Replacing Side Chains on a Minibinder for an Alpha/Beta Hydrolase

How does a small protein hold a surface that is greasy in one place, charged in another, and lined with exposed backbone in between? That is the problem posed by this site on a YqiA/YcfP family alpha/beta fold hydrolase from Oceanospirillaceae (the sequence shown may be one domain of it). Prolines, a methionine and a tyrosine offer nonpolar and aromatic surface, which favors side chains that shed water. Close by, an aspartate calls for a positive partner, and the backbone of loops and strand edges can form hydrogen bonds. A binder must satisfy all of these at once. Everything here, shapes and outcomes alike, comes from computation: none of these proteins has been made or tested, so every binding effect is a prediction.

The target sequence is: MKILYLHGLGSSGQSSTVQGLKAAGLEVVAPDYKPQHFTESLQQLAAQVEAEQPDILVGTSMGGYYALKLNERYGLNTLVVNACFDPATLLRHYLRTPAMDYVTNQPILFDQPMLDAFEAVKSSRNSRAQLRAIVGTRDDVINPDAQRQFFRQQGIEWHDVNWGHRVEDIPLLIQHIERVIQSPG

The binder is a minibinder of 63 residues, and its starting sequence is: MLSIEELKKAFPEEDVEAVKNADPKEVRKIYKEKGGELFARNMEKLKLFFQLIKKLHPDLGGI

Computed backbone of the complex, before any changes:
Amino acid sequence: MKILYLHGLGSSGQSSTVQGLKAAGLEVVAPDYKPQHFTESLQQLAAQVEAEQPDILVGTSMGGYYALKLNERYGLNTLVVNACFDPATLLRHYLRTPAMDYVTNQPILFDQPMLDAFEAVKSSRNSRAQLRAIVGTRDDVINPDAQRQFFRQQGIEWHDVNWGHRVEDIPLLIQHIERVIQSPG
Amino acid sequence: MLSIEELKKAFPEEDVEAVKNADPKEVRKIYKEKGGELFARNMEKLKLFFQLIKKLHPDLGGI
Repeated sequence: MKILYLHGLGSSGQSSTVQGLKAAGLEVVAPDYKPQHFTESLQQLAAQVEAEQPDILVGTSMGGYYALKLNERYGLNTLVVNACFDPATLLRHYLRTPAMDYVTNQPILFDQPMLDAFEAVKSSRNSRAQLRAIVGTRDDVINPDAQRQFFRQQGIEWHDVNWGHRVEDIPLLIQHIERVIQSPG
Repeated sequence: MLSIEELKKAFPEEDVEAVKNADPKEVRKIYKEKGGELFARNMEKLKLFFQLIKKLHPDLGGI
């Protein structure tokens, strides 16, 4: 089982979630990329999907957004966690106060053209069979009710877990990954 | 990379204590207000504020 892991804004492929999945014996490919740059990042991640042929996409926050976009194109098994389902809207506050890059300790500067570049997530006829979401009930970055409303509108099955914005339980995350891969077609 | 003691010297003691004692939601509120102010006036001090938050709340993320 090969996981392509997609990190969030200001993070990297060396995140604690990736380390936890690898420590559990899972094969994880976790590219470094710049989520704020839509066109370049989508092209880079699409090339990674084609090169790596992963069994599942796992994306958190902005990585969840890219997982949804890649699912539209490739129809792969996909699990998103605390997904940033509408970056053009949900990241608007960063026009006034920059995001933090936790790897470089530098601000991430947004402008309106960067936000406008993000494409809406589109529904797929088969997305429900191979796509699931985790909603952290204590997520104070991306409102849990807004996530549920989005997933309901898209016909995407979600599961509430007692987490904040970050993954808090690697064994439970693995259970959800396994359920997606073993889900009947 | 500055130590926590070096970072604390760059800010008033009461601001450091406010960040230290805040829960995640309060930290994000403090950052939106103070970070926005620093972004407008002093990029170098904004970067130190980022590092201070990271040191005091290493598991926070999403700022």

In the starting model, the binder's third and fourth helices and its C-terminal tail meet the target. On helix 3, R28 forms a salt bridge with target D140, Y31 lies against target T97 and hydrogen-bonds to the backbone of P98, and F39 covers P98 and L109. On helix 4, M43 meets P107, L46 meets P98, F50 meets M100, and K54 reaches Y102 and N105. In the tail, the backbones of I63 and target M100 are hydrogen-bonded. This design is the first baseline. Each candidate below carries one replacement on the current baseline.

What happens to the binder with G to K at position 35, on helix 3?

Result: This candidate is a far poorer predicted binder, and the baseline stays. G35 has no side chain and only grazes target T97. With K35, the modelling gives no dependable picture of how this residue meets the target. A likely reason is size: lysine puts a long, charged chain where there was almost nothing.

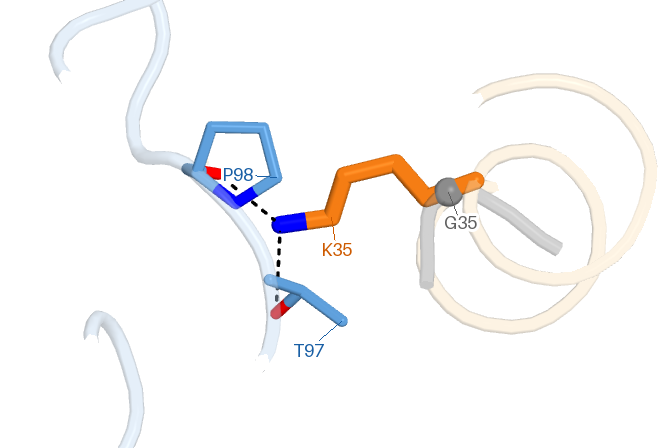
Close-up of G to K at position 35, with the old residue in gray, the new one in orange, and target residues T97 and P98 in blue. Throughout, dashed lines are the polar contacts of just the one model drawn; the text counts only contacts that most of the models share.

Can the tail take D to E at position 59, which keeps the negative charge and lengthens the side chain?

Result: The candidate is a poorer predicted binder, so the baseline is kept. The backbone of D59 hydrogen-bonds to target R166; E59 keeps only a faint contact there. Two neighbors in the tail also lose backbone hydrogen bonds, G61 to target Y102 and I63 to target M100. Since the charge is the same, the extra length may be what unsettles this stretch.

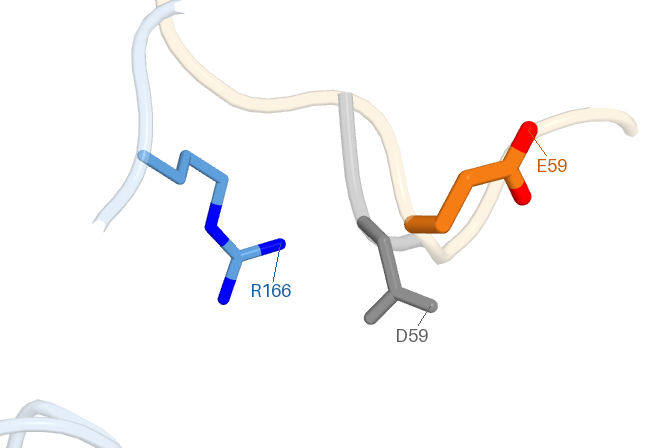
Close-up of D to E at position 59, with target residue R166.

What does K to M at position 32, on helix 3, do to the fit?

Result: With this replacement the design becomes a better predicted binder, and it is the new baseline. K32 touches the target through a backbone hydrogen bond to T97. M32 keeps that bond, and its side chain now lies against target H93, Y94 and T97. Methionine is uncharged and nonpolar, which probably suits a patch with two aromatic rings better than lysine's charge does.

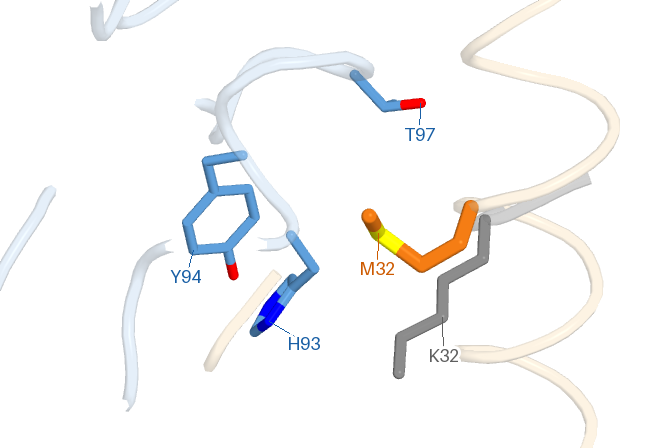
Close-up of K to M at position 32, with target residues H93, Y94 and T97.

How much does the side chain at position 43 on helix 4 matter, if M is cut back to A?

Result: Trimming it gives a poorer predicted binder, and the baseline is unchanged. M43 rests on target P107, while A43 has no lasting contact with the target. The backbone hydrogen bond between I63 and target M100 disappears as well. Alanine is probably too short to cover the proline.

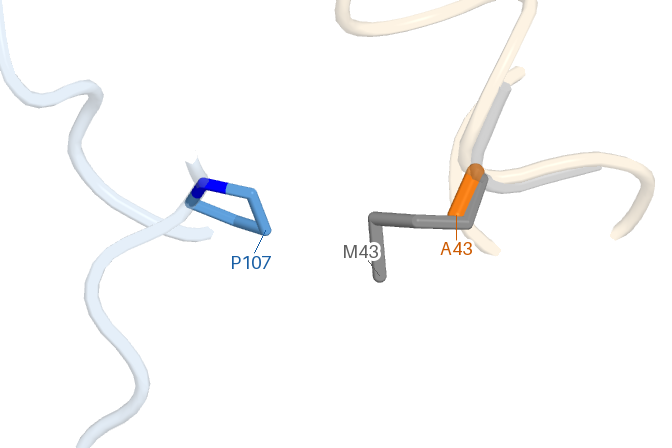
Close-up of M to A at position 43, with target residue P107.

Would a ring that can also hydrogen-bond serve at position 39 on helix 3, in a change from F to H?

Result: The candidate is a poorer predicted binder and is set aside. F39 covers target P98 and L109. H39 still touches P98, and its side chain gains a hydrogen bond to the backbone of R96, but the contact with L109 is gone. The new bond seems not to repay the lost nonpolar contact, perhaps because histidine is the more polar ring.

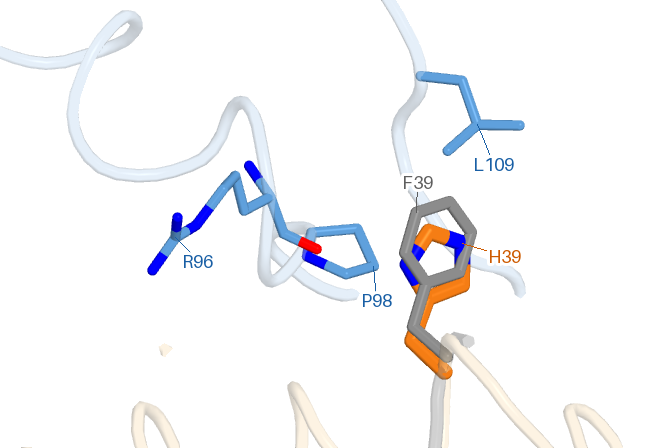
Close-up of F to H at position 39, with target residues R96, P98 and L109.

Is there room for a larger nonpolar side chain at position 46 on helix 4, going from L to F?

Result: This is a poorer predicted binder, and the baseline holds. The contacts do little to explain it: L46 and F46 both lie against target P98 and M100. The one recorded loss is next door, where the binder's F50 no longer touches target D101. The added bulk may be crowding its surroundings, but that is only a guess.

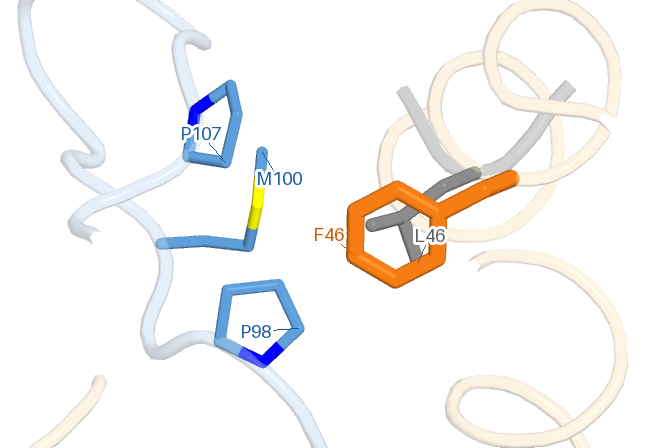
Close-up of L to F at position 46, with target residues P98, M100 and P107.

What if position 50 on helix 4 goes the other way, from the aromatic F to the smaller, branched I?

Result: The candidate is a better predicted binder and becomes the baseline. F50 spreads over target M100, D101, Y102 and N105. I50 keeps M100 and N105, gives up D101 and Y102, and picks up P107. Nearby, the binder's Q51 now meets N105, and I53 meets M100 and Y102. There are costs too: M43 leaves P107, the K47 side chain loses its hydrogen bond to Q106, and the G61 backbone loses its bond to Y102. A smaller nonpolar side chain may let the helix settle so that more of its residues reach the target.

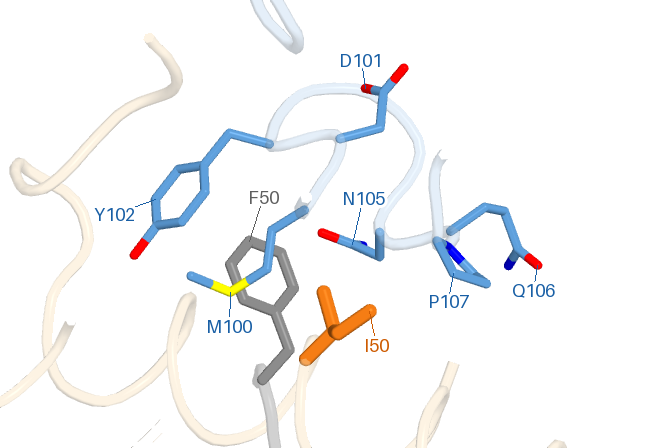
Close-up of F to I at position 50, with target residues M100, D101, Y102, N105, Q106 and P107.

Could the tail gain from an aromatic side chain at position 62, with G changed to F?

Result: The candidate is a far poorer predicted binder, and the baseline stays. G62 sits lightly beside target L9, G10, Y102, H165 and R166. F62 instead lies against M100, and the binder's I63 now touches M62 and L91, while I53 loses Y102. The new contacts are nonpolar and look useful, so they don't account for the drop. One possible reason is that the large ring displaces a tail that fits closely around a glycine.

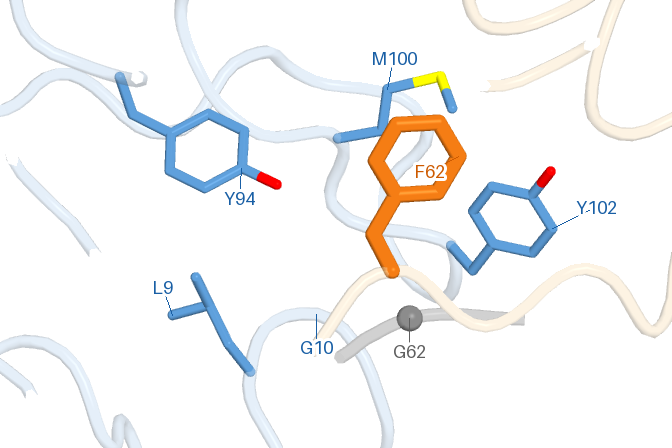
Close-up of G to F at position 62, with target residues L9, G10, Y94, M100 and Y102.

Does position 39 need an aromatic ring, or will a change from F to L do?

Result: Leucine makes a poorer predicted binder, and F39 remains in the baseline. In the current model F39 reaches target R96, P98 and L109; L39 keeps only P98. The binder's K47 gains contact with Q106, which doesn't make up the difference. Leucine is nonpolar but smaller, so it probably covers less of this surface.

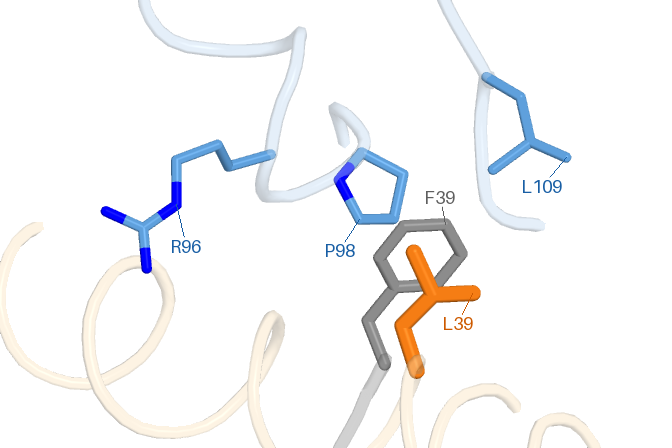
Close-up of F to L at position 39, with target residues R96, P98 and L109.

What becomes of the charged corner of the interface with R to S at position 28, on helix 3?

Result: The outcome is a far poorer predicted binder, and the replacement is not kept. R28 forms a salt bridge with target D140 and lies along V141; S28 has no lasting contact. Y31 gains P98 and M43 gains L109, but Q51 loses N105, and both I53 and K54 lose their contact with Y102. Serine is short and uncharged, so it can't answer the charge on D140.

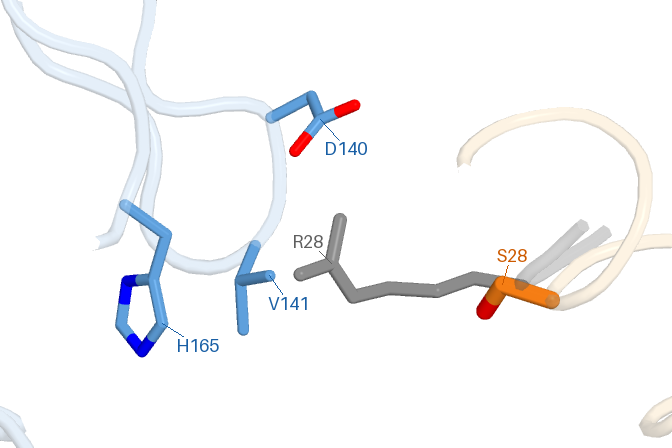
Close-up of R to S at position 28, with target residues D140, V141 and H165.

Does it matter whether position 24, at the start of helix 3, holds P or N?

Result: Hardly. The candidate is about as good a predicted binder as the baseline, which is left as it was. Both P24 and N24 only brush target D140. With so little contact before or after, the side chain here probably has little influence on binding.

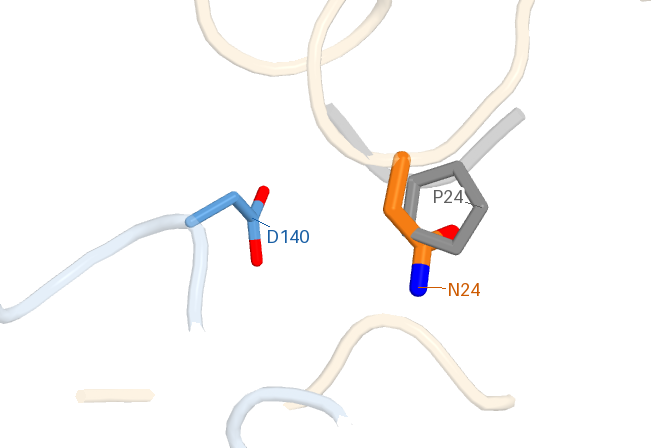
Close-up of P to N at position 24, with target residue D140.

Will a flexible nonpolar side chain do at position 46, with L changed to M?

Result: This candidate is a far poorer predicted binder, and L46 stays in the baseline. L46 now touches target P98 and P107, and M46 keeps only P98. Around it, F39 loses R96, K47 loses P107 and I53 loses Y102, while the K25 backbone gains a hydrogen bond to D140. Methionine is nonpolar too, so polarity isn't the issue; its longer, unbranched shape may simply fit less well.

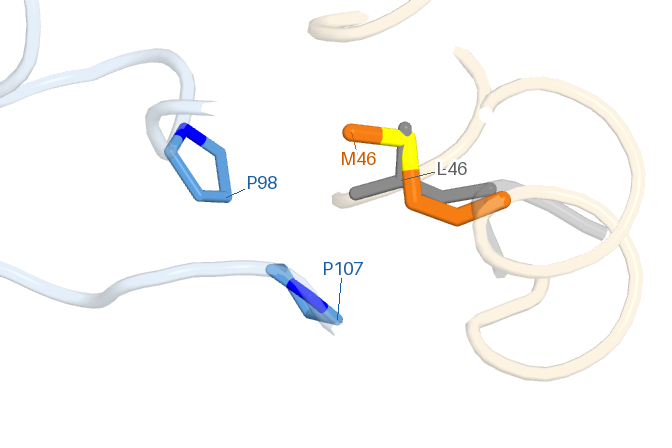
Close-up of L to M at position 46, with target residues P98 and P107.

Would a small polar side chain at position 62 in the tail, G to S, find partners on the target?

Result: It finds them, yet the candidate is a poorer predicted binder and the baseline is unchanged. The S62 side chain hydrogen-bonds to the backbone of target L9, the residue touches G10, and its backbone bonds to H165. Meanwhile I53 loses its contact with Y102, and the H57 backbone loses its hydrogen bond to the same tyrosine. The gains at 62 may come at the expense of the hold on Y102.

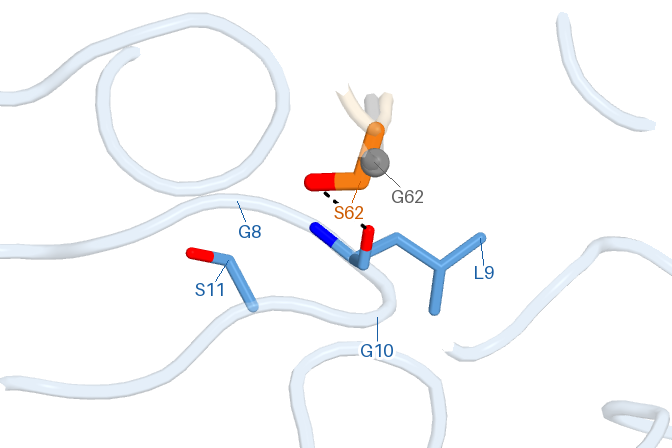
Close-up of G to S at position 62, with target residues G8, L9, G10 and S11.

How does the middle of helix 4 respond to a negative charge, with I to E at position 50?

Result: This is a far poorer predicted binder, and I50 is retained. I50 lies against target M100, N105 and P107. For E50 the modelling yields no trustworthy placement, so its contacts can't be described. The likely reason is that a charged side chain is a poor match for a surface made largely of methionine and proline.

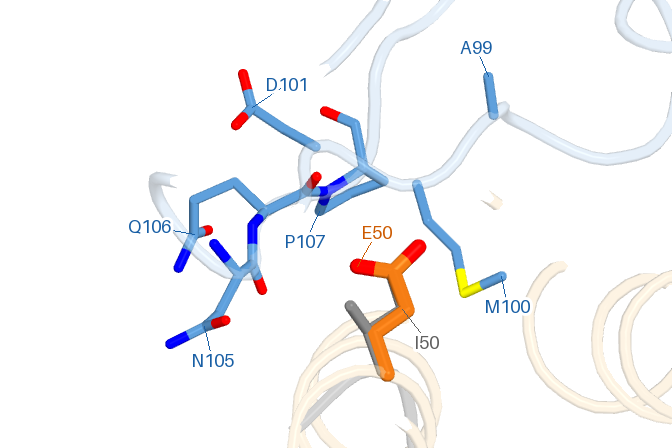
Close-up of I to E at position 50, with the variant laid onto the earlier design's pose and target residues A99, M100, D101, N105, Q106 and P107 drawn.

Can H stand in for Y at position 31 on helix 3?

Result: The candidate is a far poorer predicted binder, so Y31 stays. Y31 does two jobs: its ring rests on target T97 and M100, and its side chain hydrogen-bonds to the backbone of P98. With H31, no reliable arrangement is predicted. Histidine has a smaller, more polar ring and may not manage both jobs.

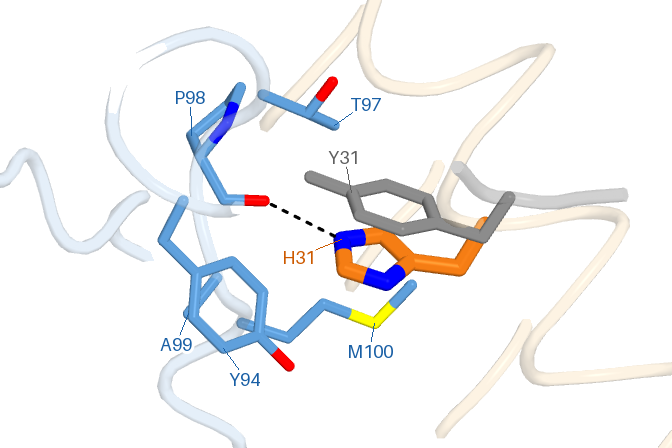
Close-up of Y to H at position 31, with target residues Y94, T97, P98, A99 and M100.

At the last residue, position 63, does it matter which of two nonpolar side chains of equal size is present, I or L?

Result: It does: with L the design is a poorer predicted binder, and I63 is kept. I63 touches target L9, Y94, V141 and H165, and its backbone pairs with that of L9. L63 keeps the pairing, adds backbone bonds to M62 and S61, and swaps H165 for I142. Elsewhere, I53 and H57 both lose their contacts with Y102. Size and polarity barely differ, so the cause may lie in the shape of the side chain or in those losses; the contacts don't settle it.

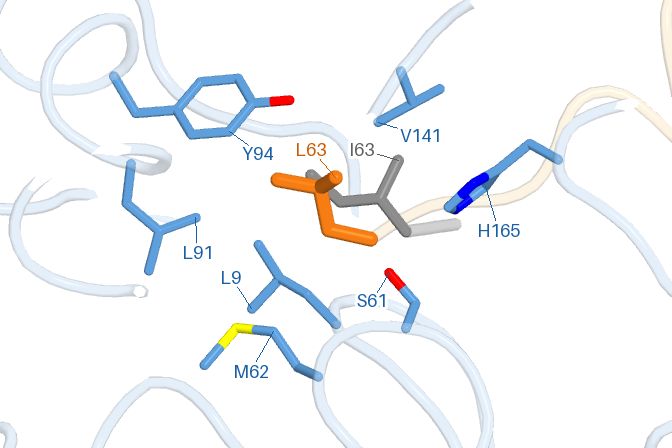
Close-up of I to L at position 63, with target residues L9, S61, M62, L91, Y94, V141 and H165.

If the branch point of the side chain at position 46 moves closer to the backbone, L to I, is the fit preserved?

Result: No, the candidate is a far poorer predicted binder, and the baseline keeps L46. I46 still touches target P98 but loses P107, while the binder's Y31 gains contact with P98. Isoleucine matches leucine in size and polarity, so the difference probably comes from shape.

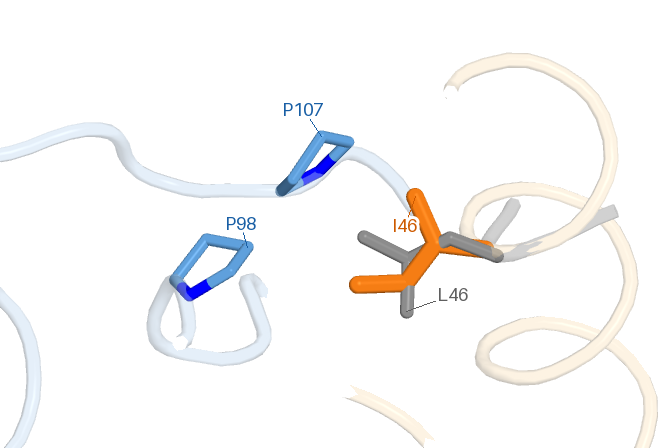
Close-up of L to I at position 46, with target residues P98 and P107.

Is an uncharged side chain acceptable at position 35 on helix 3, with G changed to Q?

Result: This too is a far poorer predicted binder, and G35 stays. The glycine only skims target T97, and for Q35 the modelling again offers no dependable placement. Glutamine has no charge, so charge alone can't explain the trouble here; the bulk of a long side chain is the likelier reason.

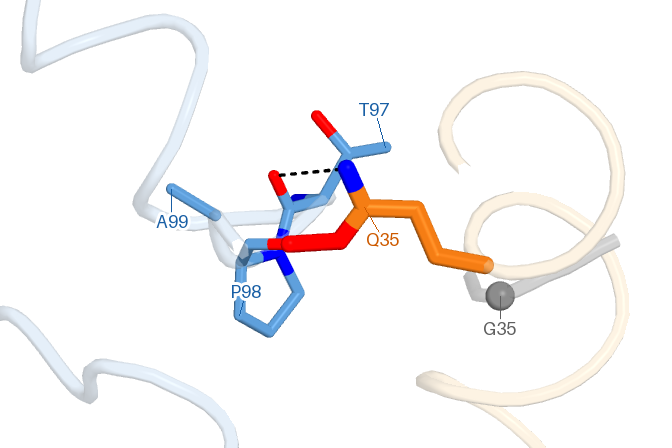
Close-up of G to Q at position 35, with target residues T97, P98 and A99.

The overall best design is the baseline that carries two replacements, K to M at position 32 and F to I at position 50. It is a far better predicted binder than the starting design, and its sequence is: MLSIEELKKAFPEEDVEAVKNADPKEVRKIYMEKGGELFARNMEKLKLFIQLIKKLHPDLGGI

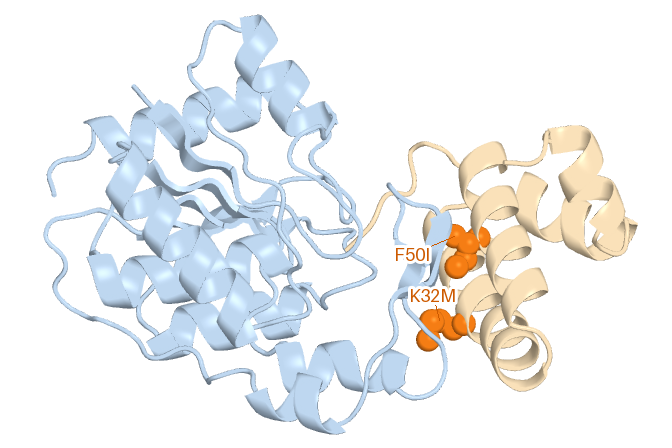
The whole final complex, with the target in pale blue, the binder in pale orange, and the side chains that differ from the start as orange spheres.

What does this target want from a binder? The predictions favor a nonpolar core with a charged anchor at one edge. On helix 3, position 28 calls for a positive side chain long enough to pair with target D140. Position 31 favors tyrosine, which combines a ring with a hydrogen bond to the P98 backbone. Position 32 favors methionine over lysine beside H93 and Y94. Position 39 favors phenylalanine, since both histidine and leucine give up contact with L109.

On helix 4, position 46 favors leucine over phenylalanine, methionine and isoleucine, so being nonpolar isn't enough there; shape seems to count. Position 50 favors isoleucine over phenylalanine, and glutamate fares far worse than isoleucine. Methionine is favored over alanine at position 43, though that comparison predates I50, and M43 has no listed contact in the final model. I53 and K54 both hold Y102 in that model, but neither was varied.

In the tail, the predictions favor isoleucine at position 63 and aspartate at position 59, the latter compared only with glutamate and before I50 arrived. What to avoid is bulk at position 35 and any of the side chains tried at position 62, where even new hydrogen bonds bring no predicted gain. Position 24 seems free to vary, at least between proline and asparagine. The broader lesson is to judge a replacement by what the whole interface keeps as well as by the contacts it adds.